# Shaping a minibinder against a BrnT family toxin

A phenylalanine on one of the target's helices marks this binding site, with an arginine just before it in the chain and a tyrosine just after. The target is a bacterial BrnT family toxin, and the binder is a helical minibinder of 80 residues.

Target sequence: MDFDFIWDDEKYQRVVADHAVRFYEVVSAFDDPNGYETNDPAGHSDRWLWVGQTVQGRILAVVYTEEELPLYRLITAFDAEGRWLDAYHQRQRI

Starting binder sequence: SLEELRRRQAEIKRELEEEKEELNLPPEVVKRRLRKKLPSMSEEEMDDYAYVLSMMFSQTHNPIYLQLAKVVLAEIKARK

Folding the sequences together gives this model.
């Protein structure tokens, strides 16, 4: 596990409360070899979205930014839905 | 609950601050001591611990905290 991650504490508290997503789950989603990166859904040019499967089988969407490589700052995380989830599954069919 | 999560995180932070002199030991000694504690911890406890270590790194920029967070996260992964 070569990625380093940090959170804004207030945002992590909200992610846990709103989505029941824990820190280790987010980290494990980045280990998914079938995961993919795309643009931030809110359009911030310095943020990205990672879609990946956790060790428990959840498929998460994780918004993050680069703090200082290889350190990433996590912004939010939630279950992947809609086109992100569809794209994740389609990538596996190939 | 959120209140319980914040209480556990605050307790971990206090423990790390109380033990900060011990964190000045050689990194391999600090990691070895942490690894001895991990077998007694639940997955939830380890997750809380790794998170607080990551936050301590963000606040202090002391690389030992990030190194310890990686040790804990690797243990969680190994148990899955």
């Amino acid at each position: 596990m070569d990625f380093d991650f940090i959170w804004d504490d207030e945002k992590y508290q909200r992610v846990v409360a709103d989505h029941a997503v824990r820190f280790y789950e987010v980290v494990s989603a980045f280990d998914d070899p079938n995961g993919y990166e795309t643009n931030d859904p809110a359009g911030h040019s310095d943020r990205w979205l990672w879609v990946g499967q956790t060790v428990q089988g959840r498929i998460l969407a994780v918004v993050y930014t680069e703090e200082e490589l290889p350190l990433y700052r996590l912004i939010t995380a939630f279950d992947a839905e809609g086109r992100w989830l569809d794209a994740y599954h389609q990538r596996q069919r190939i | 609950s959120l209140e319980e999560l914040r209480r556990r995180q605050a307790e971990i932070k206090r423990e790390l601050e109380e033990e900060k002199e011990e964190l000045n030991l050689p990194p391999e000694v600090v990691k070895r001591r942490l690894r001895k504690k991990l077998p007694s911890m639940s997955e939830e406890e380890m997750d809380d611990y790794a998170y607080v270590l990551s936050m301590m790194f963000s606040q202090t920029h002391n690389p030992i905290y990030l190194q310890l967070a990686k040790v804990v996260l690797a243990e969680i992964k190994a148990r899955k």

That phenylalanine is target F23, which meets helices 3 and 4 of the binder, while binder helix 1 lies against target Q13 and V16. Each variant makes one substitution in the working design, meaning the best design so far, and is compared with it. All structures and changes in binding here come from prediction, not measurement.

## A50->L

What happens when binder A50, in helix 3, becomes leucine?

The substitution is computed to be unfavorable. Alanine rests its methyl group against target F23, whereas the leucine variant cannot be placed reliably on the target. There may be too little room beside the ring for a larger side chain. The starting sequence remains the working design.

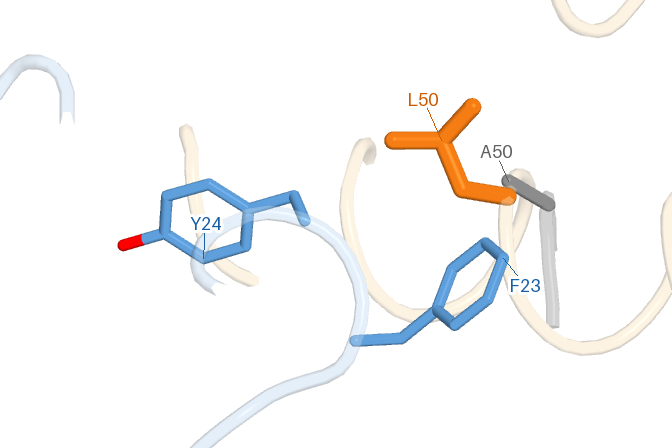
A50->L beside target F23 and Y24, with the old side chain in gray, the new one in orange and target residues in blue. Dashes in these pictures mark polar contacts in a single prediction; a bond that most other predictions lack is treated as absent in the text.

## Y51->F

Does it matter if binder Y51, in helix 3, loses its hydroxyl to become phenylalanine?

Yes, the change is computed to be strongly favorable, and F51 enters the working design. Tyrosine touches target W7, Y12 and F23 and hydrogen-bonds to target D9. Phenylalanine stays against Y12 and F23 without that bond. Nearby, binder S54 loses its hydrogen bond to the target backbone and meets target I6 instead. One reading is that burying the hydroxyl among aromatic rings costs more than its hydrogen bond repays.

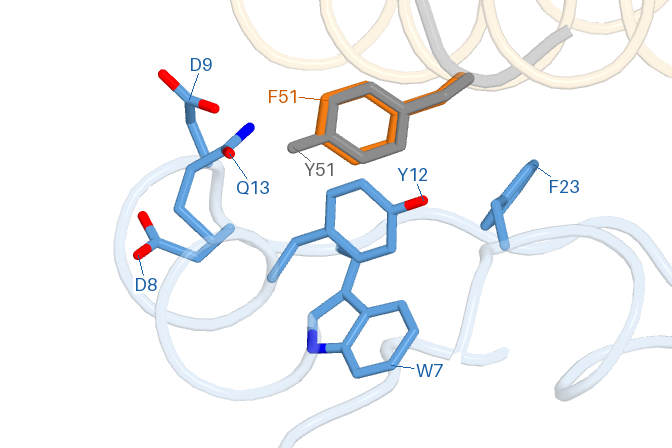
Y51->F among target W7, D9, Y12 and F23.

## L73->P

How does proline fare in place of binder L73, in helix 4?

It is computed to be strongly unfavorable, so leucine stays. Leucine lies against target M1, F23 and Y24, and with proline no dependable binding arrangement emerges. Proline lacks the backbone NH that a helix uses for hydrogen bonding, so it probably distorts helix 4 as well as removing nonpolar surface.

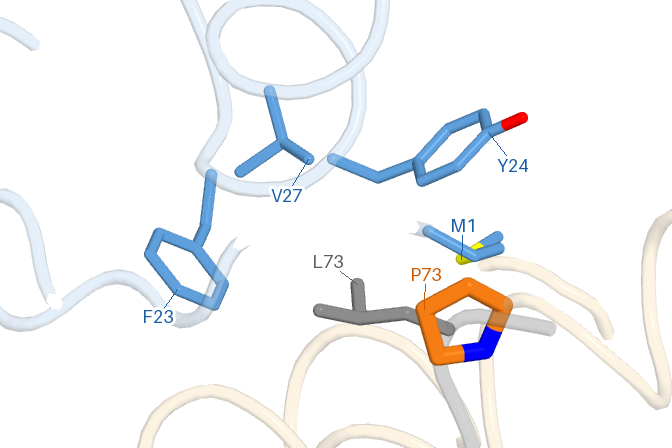
L73->P laid onto the earlier design's pose, near target M1, F23, Y24 and V27.

## L73->F

What about phenylalanine at binder position 73?

This too is computed to be highly unfavorable and is set aside. The complex becomes too uncertain to say what replaces leucine's contacts with target M1, F23 and Y24. Both side chains are hydrophobic, which suggests that the trouble is the size or flat shape of the ring.

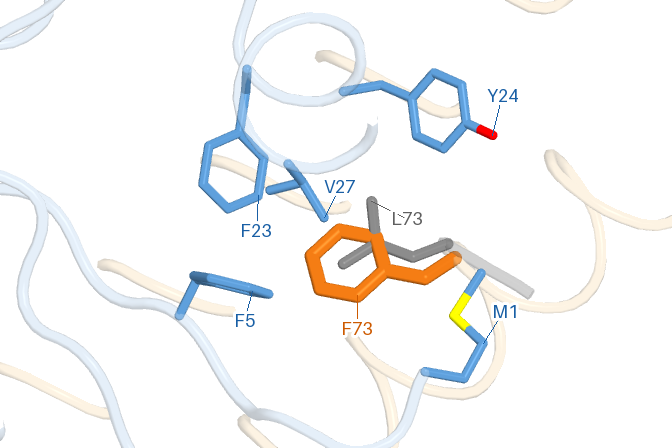
L73->F overlaid on the earlier design's pose, with target F5, F23, Y24 and V27.

## L66->M

What does methionine do in place of binder L66, in helix 4?

The substitution is computed to be favorable and is carried forward. Leucine touches target D4 and L71, both in strands, and methionine keeps only D4. Elsewhere, binder S54 leaves target I6 and recovers its contact with target F23 and its hydrogen bond to the backbone of target F5. Binder R6 also gains a hydrogen bond to target Q13. The flexible, unbranched methionine may help by letting the rest of the interface settle.

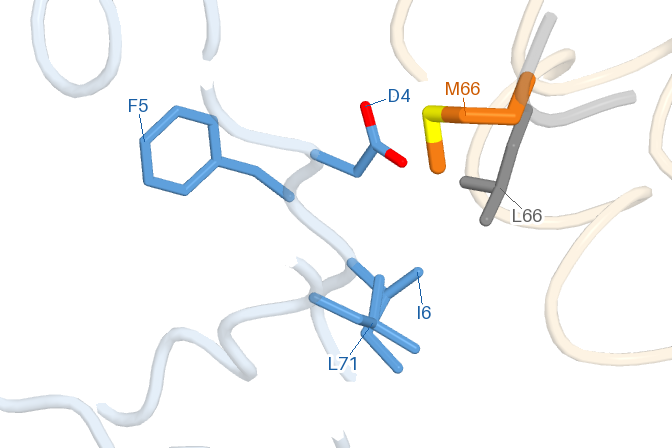
L66->M next to target D4, F5, I6 and L71.

## K80->N

And if K80, in the loop that ends the binder, becomes asparagine?

The result is computed to be favorable, and N80 joins F51 and M66 in the working design. Lysine reaches target Y24 and V55, while the shorter, neutral asparagine meets V55 alone. No new interaction appears, so the contacts do not explain the gain.

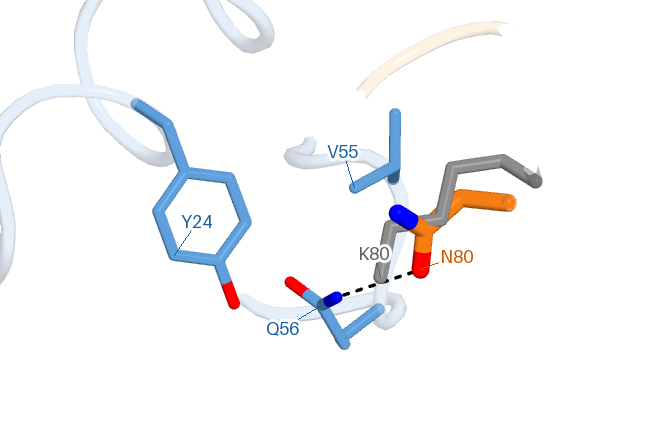
K80->N with target Y24, V55 and Q56.

## R6->K

Is lysine any different from arginine at binder position 6, in helix 1?

The exchange is computed to be about neutral, and R6 is retained. Both residues touch target Q13, but only arginine hydrogen-bonds to it. Binder L2 also loses target A17, while binder F57 picks up target I6. The hydrogen bond may be worth little, or these changes may offset one another.

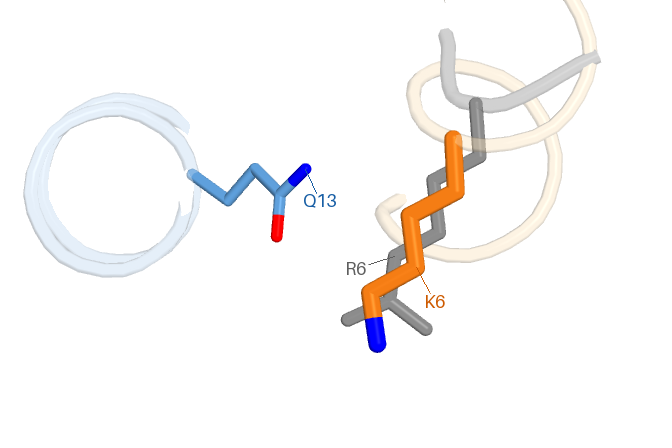
R6->K beside target Q13.

## M66->Y

What follows when binder M66 becomes tyrosine?

The effect is computed to be strongly unfavorable, and methionine is kept. Tyrosine still touches target D4, but the salt bridge from binder K70 to D4 disappears, as does a contact that binder F51 now makes with target D9. A rigid ring may crowd the surroundings of D4 where methionine can bend to fit.

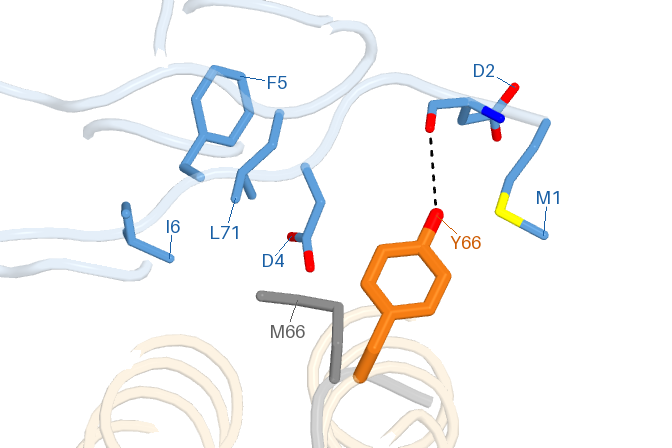
M66->Y near target D2, D4, I6 and L71.

## S54->A

How does the design respond to alanine in place of binder S54, in helix 3?

Predicted binding is essentially unchanged, and serine stays. Alanine preserves the contact with target F23 but cannot hydrogen-bond to the backbone of target F5. Binder F51 meanwhile gains a contact with target W7. That contact, or alanine's preference for helices, could make up for the missing bond.

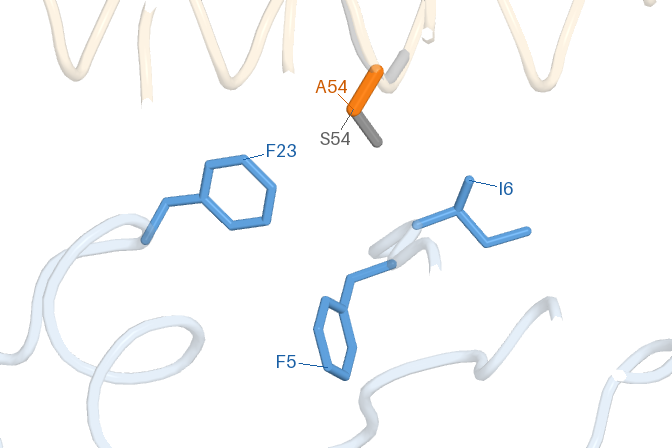
S54->A with target F5, I6 and F23.

## L73->V

What if binder L73 is shortened to valine?

Valine is computed to be very unfavorable and is not adopted. In the current working design, leucine touches target F23, Y24 and V27. Valine meets target M1 and V27 but neither aromatic ring, and the salt bridge between binder E44 and target R22 is lost too. Valine is probably too short for this patch, and its branching next to the backbone suits a helix less well.

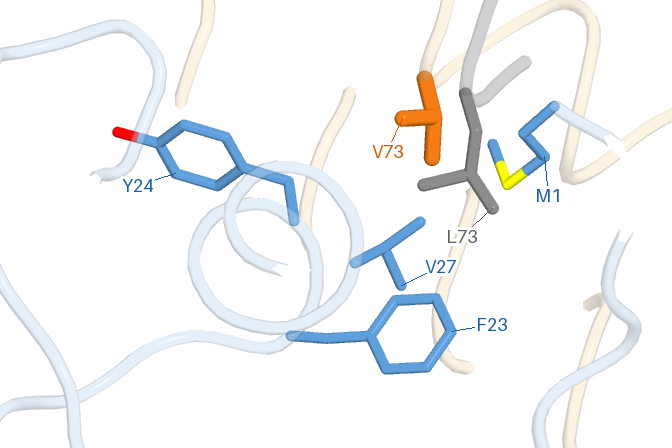
L73->V near target M1, F23, Y24 and V27.

## F51->E

What is the effect of glutamate in place of binder F51?

It is computed to be strongly unfavorable, so F51 remains. Phenylalanine sits against target D9, Y12 and F23. With glutamate the binder shifts, and the new side chain lies along target R22, F23 and Y24, hydrogen-bonding to Y12 and to the backbone of F23 and Y24. Binder helix 1 loses contacts with target V16 and A17. The new bonds apparently cannot pay for removing the ring and taking a charge out of water.

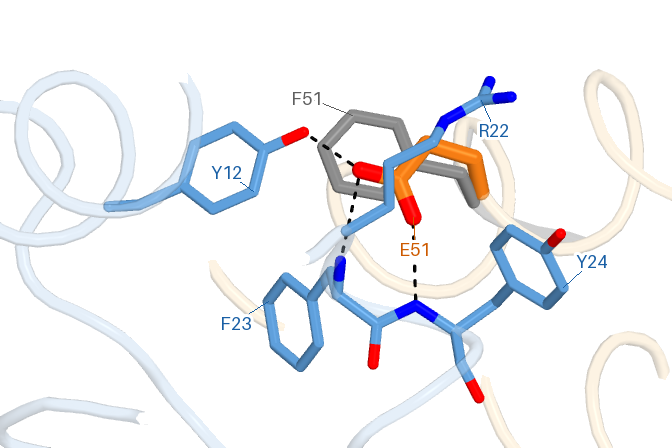
F51->E with the old binder laid onto the new pose, showing target Y12, R22, F23 and Y24.

## L73->Y

How does tyrosine compare with leucine at binder position 73?

It is computed to be unfavorable by a wide margin, and the working design is unchanged. Tyrosine keeps leucine's contacts with target F23 and V27 but loses target Y24. Together with proline, phenylalanine and valine, it points to a site that suits leucine's particular length and shape.

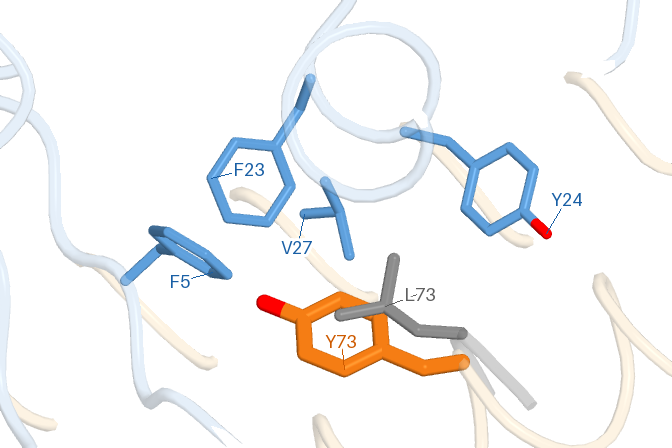
L73->Y beside target F5, F23, Y24 and V27.

## D47->E

Does lengthening binder D47, in helix 3, to glutamate make a difference?

It does: the substitution is computed to be strongly unfavorable, and aspartate is kept. Aspartate nestles against target R22 and Y24, forming a salt bridge with the arginine and a hydrogen bond to the tyrosine's backbone. Glutamate still touches Y24 but makes neither polar interaction. The charge is the same, so the extra methylene likely carries the carboxylate out of position.

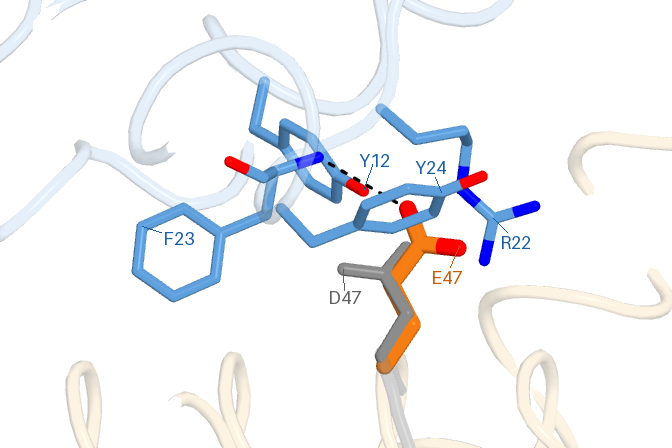
D47->E with target Y12, R22, F23 and Y24.

## S58->F

What comes of replacing binder S58, in helix 3, with phenylalanine?

The outcome is computed to be highly unfavorable, and S58 stays. Either side chain touches target I6. With the ring present, however, binder S54 loses target F23 and its hydrogen bond to the backbone of target F5, and binder F57 loses target L71. The added bulk may prop this part of the helix away from the target's strands.

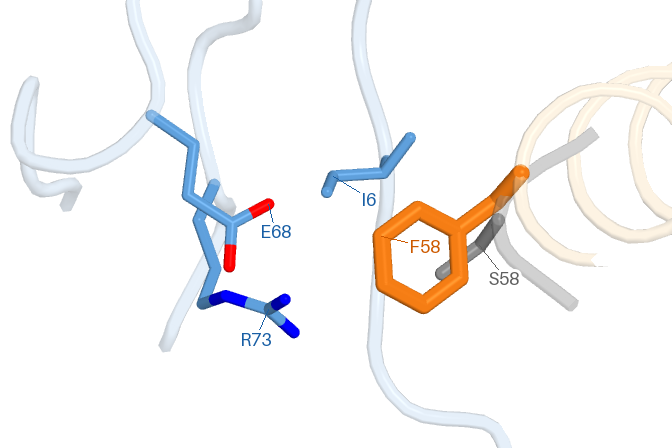
S58->F near target I6, E68 and R73.

## F51->N

And asparagine in place of binder F51?

This variant is computed to be strongly unfavorable and is dropped. Asparagine still reaches target Y12 and F23, though not D9. Further away, binder L2 parts from target A17 and binder E43 from target Y24. A small polar amide is presumably a poor substitute for a broad nonpolar face, even against the same aromatic residues.

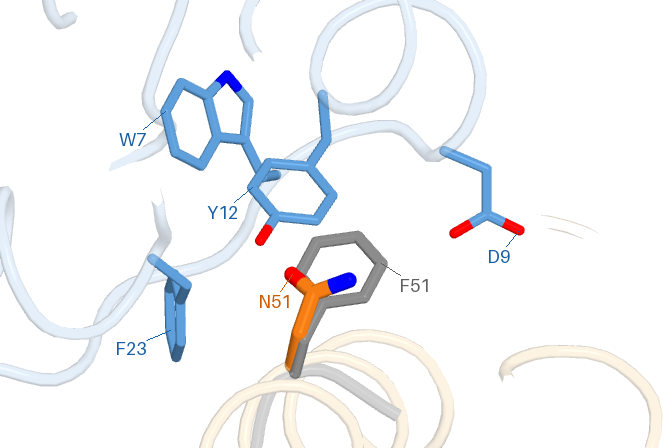
F51->N among target W7, D9, Y12 and F23.

## A50->L alongside F51, M66 and N80

How does leucine at binder position 50 behave now that its neighbor is F51?

In this setting it is computed to be very unfavorable, so alanine remains. A50 still rests on target F23, and the leucine variant again has no trustworthy position on the target. The substitutions adopted in between do not seem to have opened any room here.

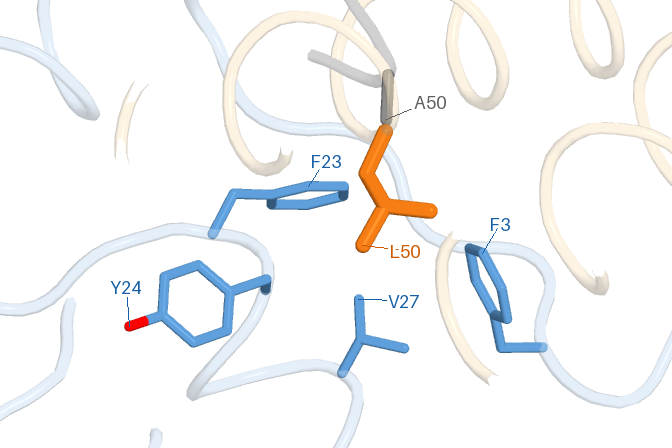
A50->L with target F3, F23, Y24 and V27.

## R8->V

What changes when binder R8, in helix 1, becomes valine?

The substitution is computed to be roughly neutral, and R8 is kept. Arginine places a positive charge near the equally positive target R22. Valine removes that pairing and has no lasting contact with the target, while binder F57 gains target I6. Any repulsion may be weak to begin with, since long charged side chains can move apart and be screened by water.

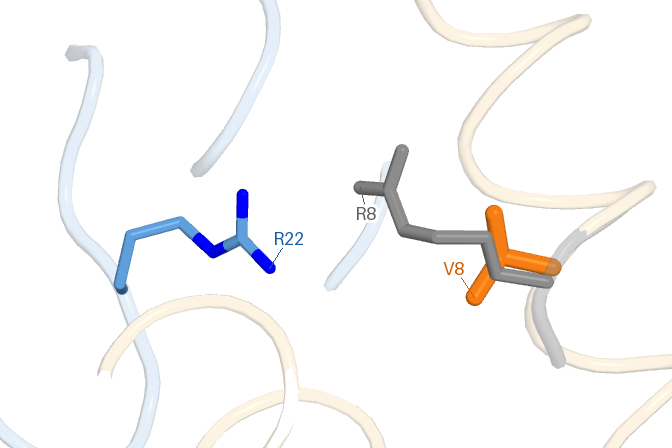
R8->V near target R22.

## A50->I

How does isoleucine fare in place of binder A50?

It is computed to be strongly unfavorable and is not taken up. Where alanine fits against target F23, isoleucine leaves the binder without a credible placement. Leucine and isoleucine branch differently yet both do poorly, so their shared bulk is the likely cause.

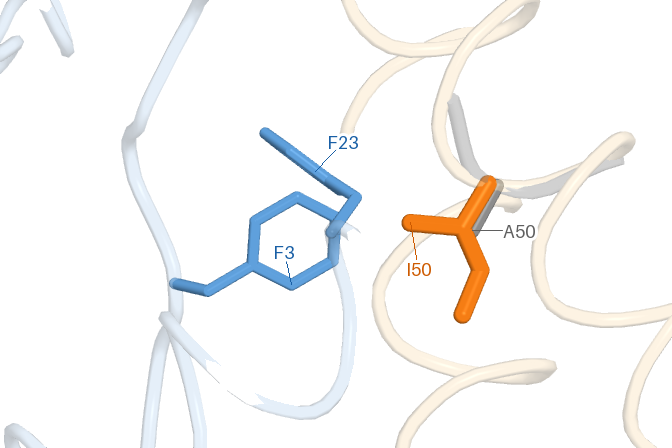
A50->I beside target F3 and F23.

## F57->A

What happens if binder F57, in helix 3, is trimmed to alanine?

The change is computed to be unfavorable, and phenylalanine stays. Its ring leans on target L71, whereas alanine makes no persistent contact with the target. Binder L2 also loses target A17. The ring probably supplies useful hydrophobic contact with the strand side of the site.

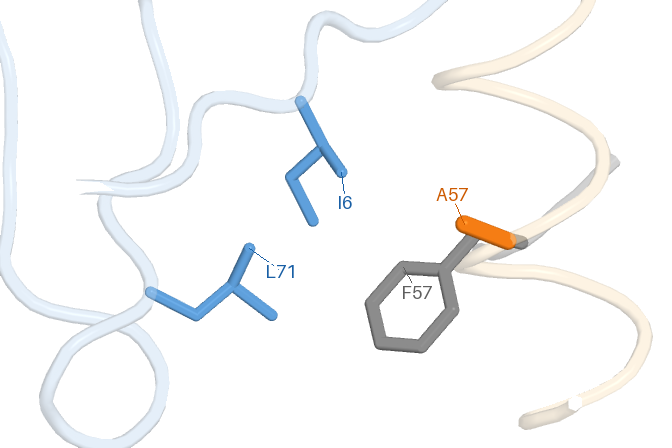
F57->A with target I6 and L71.

## The resulting design

The best design overall carries Y51->F, L66->M and K80->N. Relative to the start, the combination is computed to be strongly favorable, and its interface is predicted with confidence.

Final binder sequence: SLEELRRRQAEIKRELEEEKEELNLPPEVVKRRLRKKLPSMSEEEMDDYAFVLSMMFSQTHNPIYMQLAKVVLAEIKARN

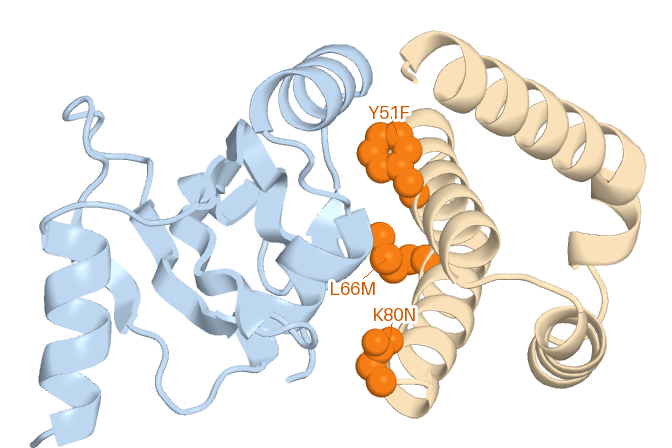
The whole final complex, with the target in pale blue, the binder in pale orange and the side chains that differ from the start as orange spheres.

## What this target wants from a binder

The predictions favor closely fitted nonpolar side chains around target F23. On the binder, that means a small alanine at 50, phenylalanine at 51 against target Y12 and F23, and leucine at 73 spanning target F23, Y24 and V27. Beside this core, they favor aspartate at binder position 47, which engages both target R22 and the backbone of target Y24.

Toward the target's strands, the preferred binder residues are phenylalanine at 57, a small serine at 58 and a flexible methionine at 66. At the chain's end, asparagine is favored over lysine. The modelled interface also has salt bridges from binder E44 and D48 to target R22, binder K70 to target D4 and binder K77 to target D31, though no variant tests them directly. Binder positions 6, 8 and 54 each accept the alternative tried with little predicted change.

The predictions argue against bulk at binder positions 50 and 58, polar or charged groups at 51, tyrosine at 66, a longer acid at 47, and proline, valine or an aromatic ring at 73. On this surface, they tend to favor a side chain of matching size and shape over one that simply adds hydrogen bonds.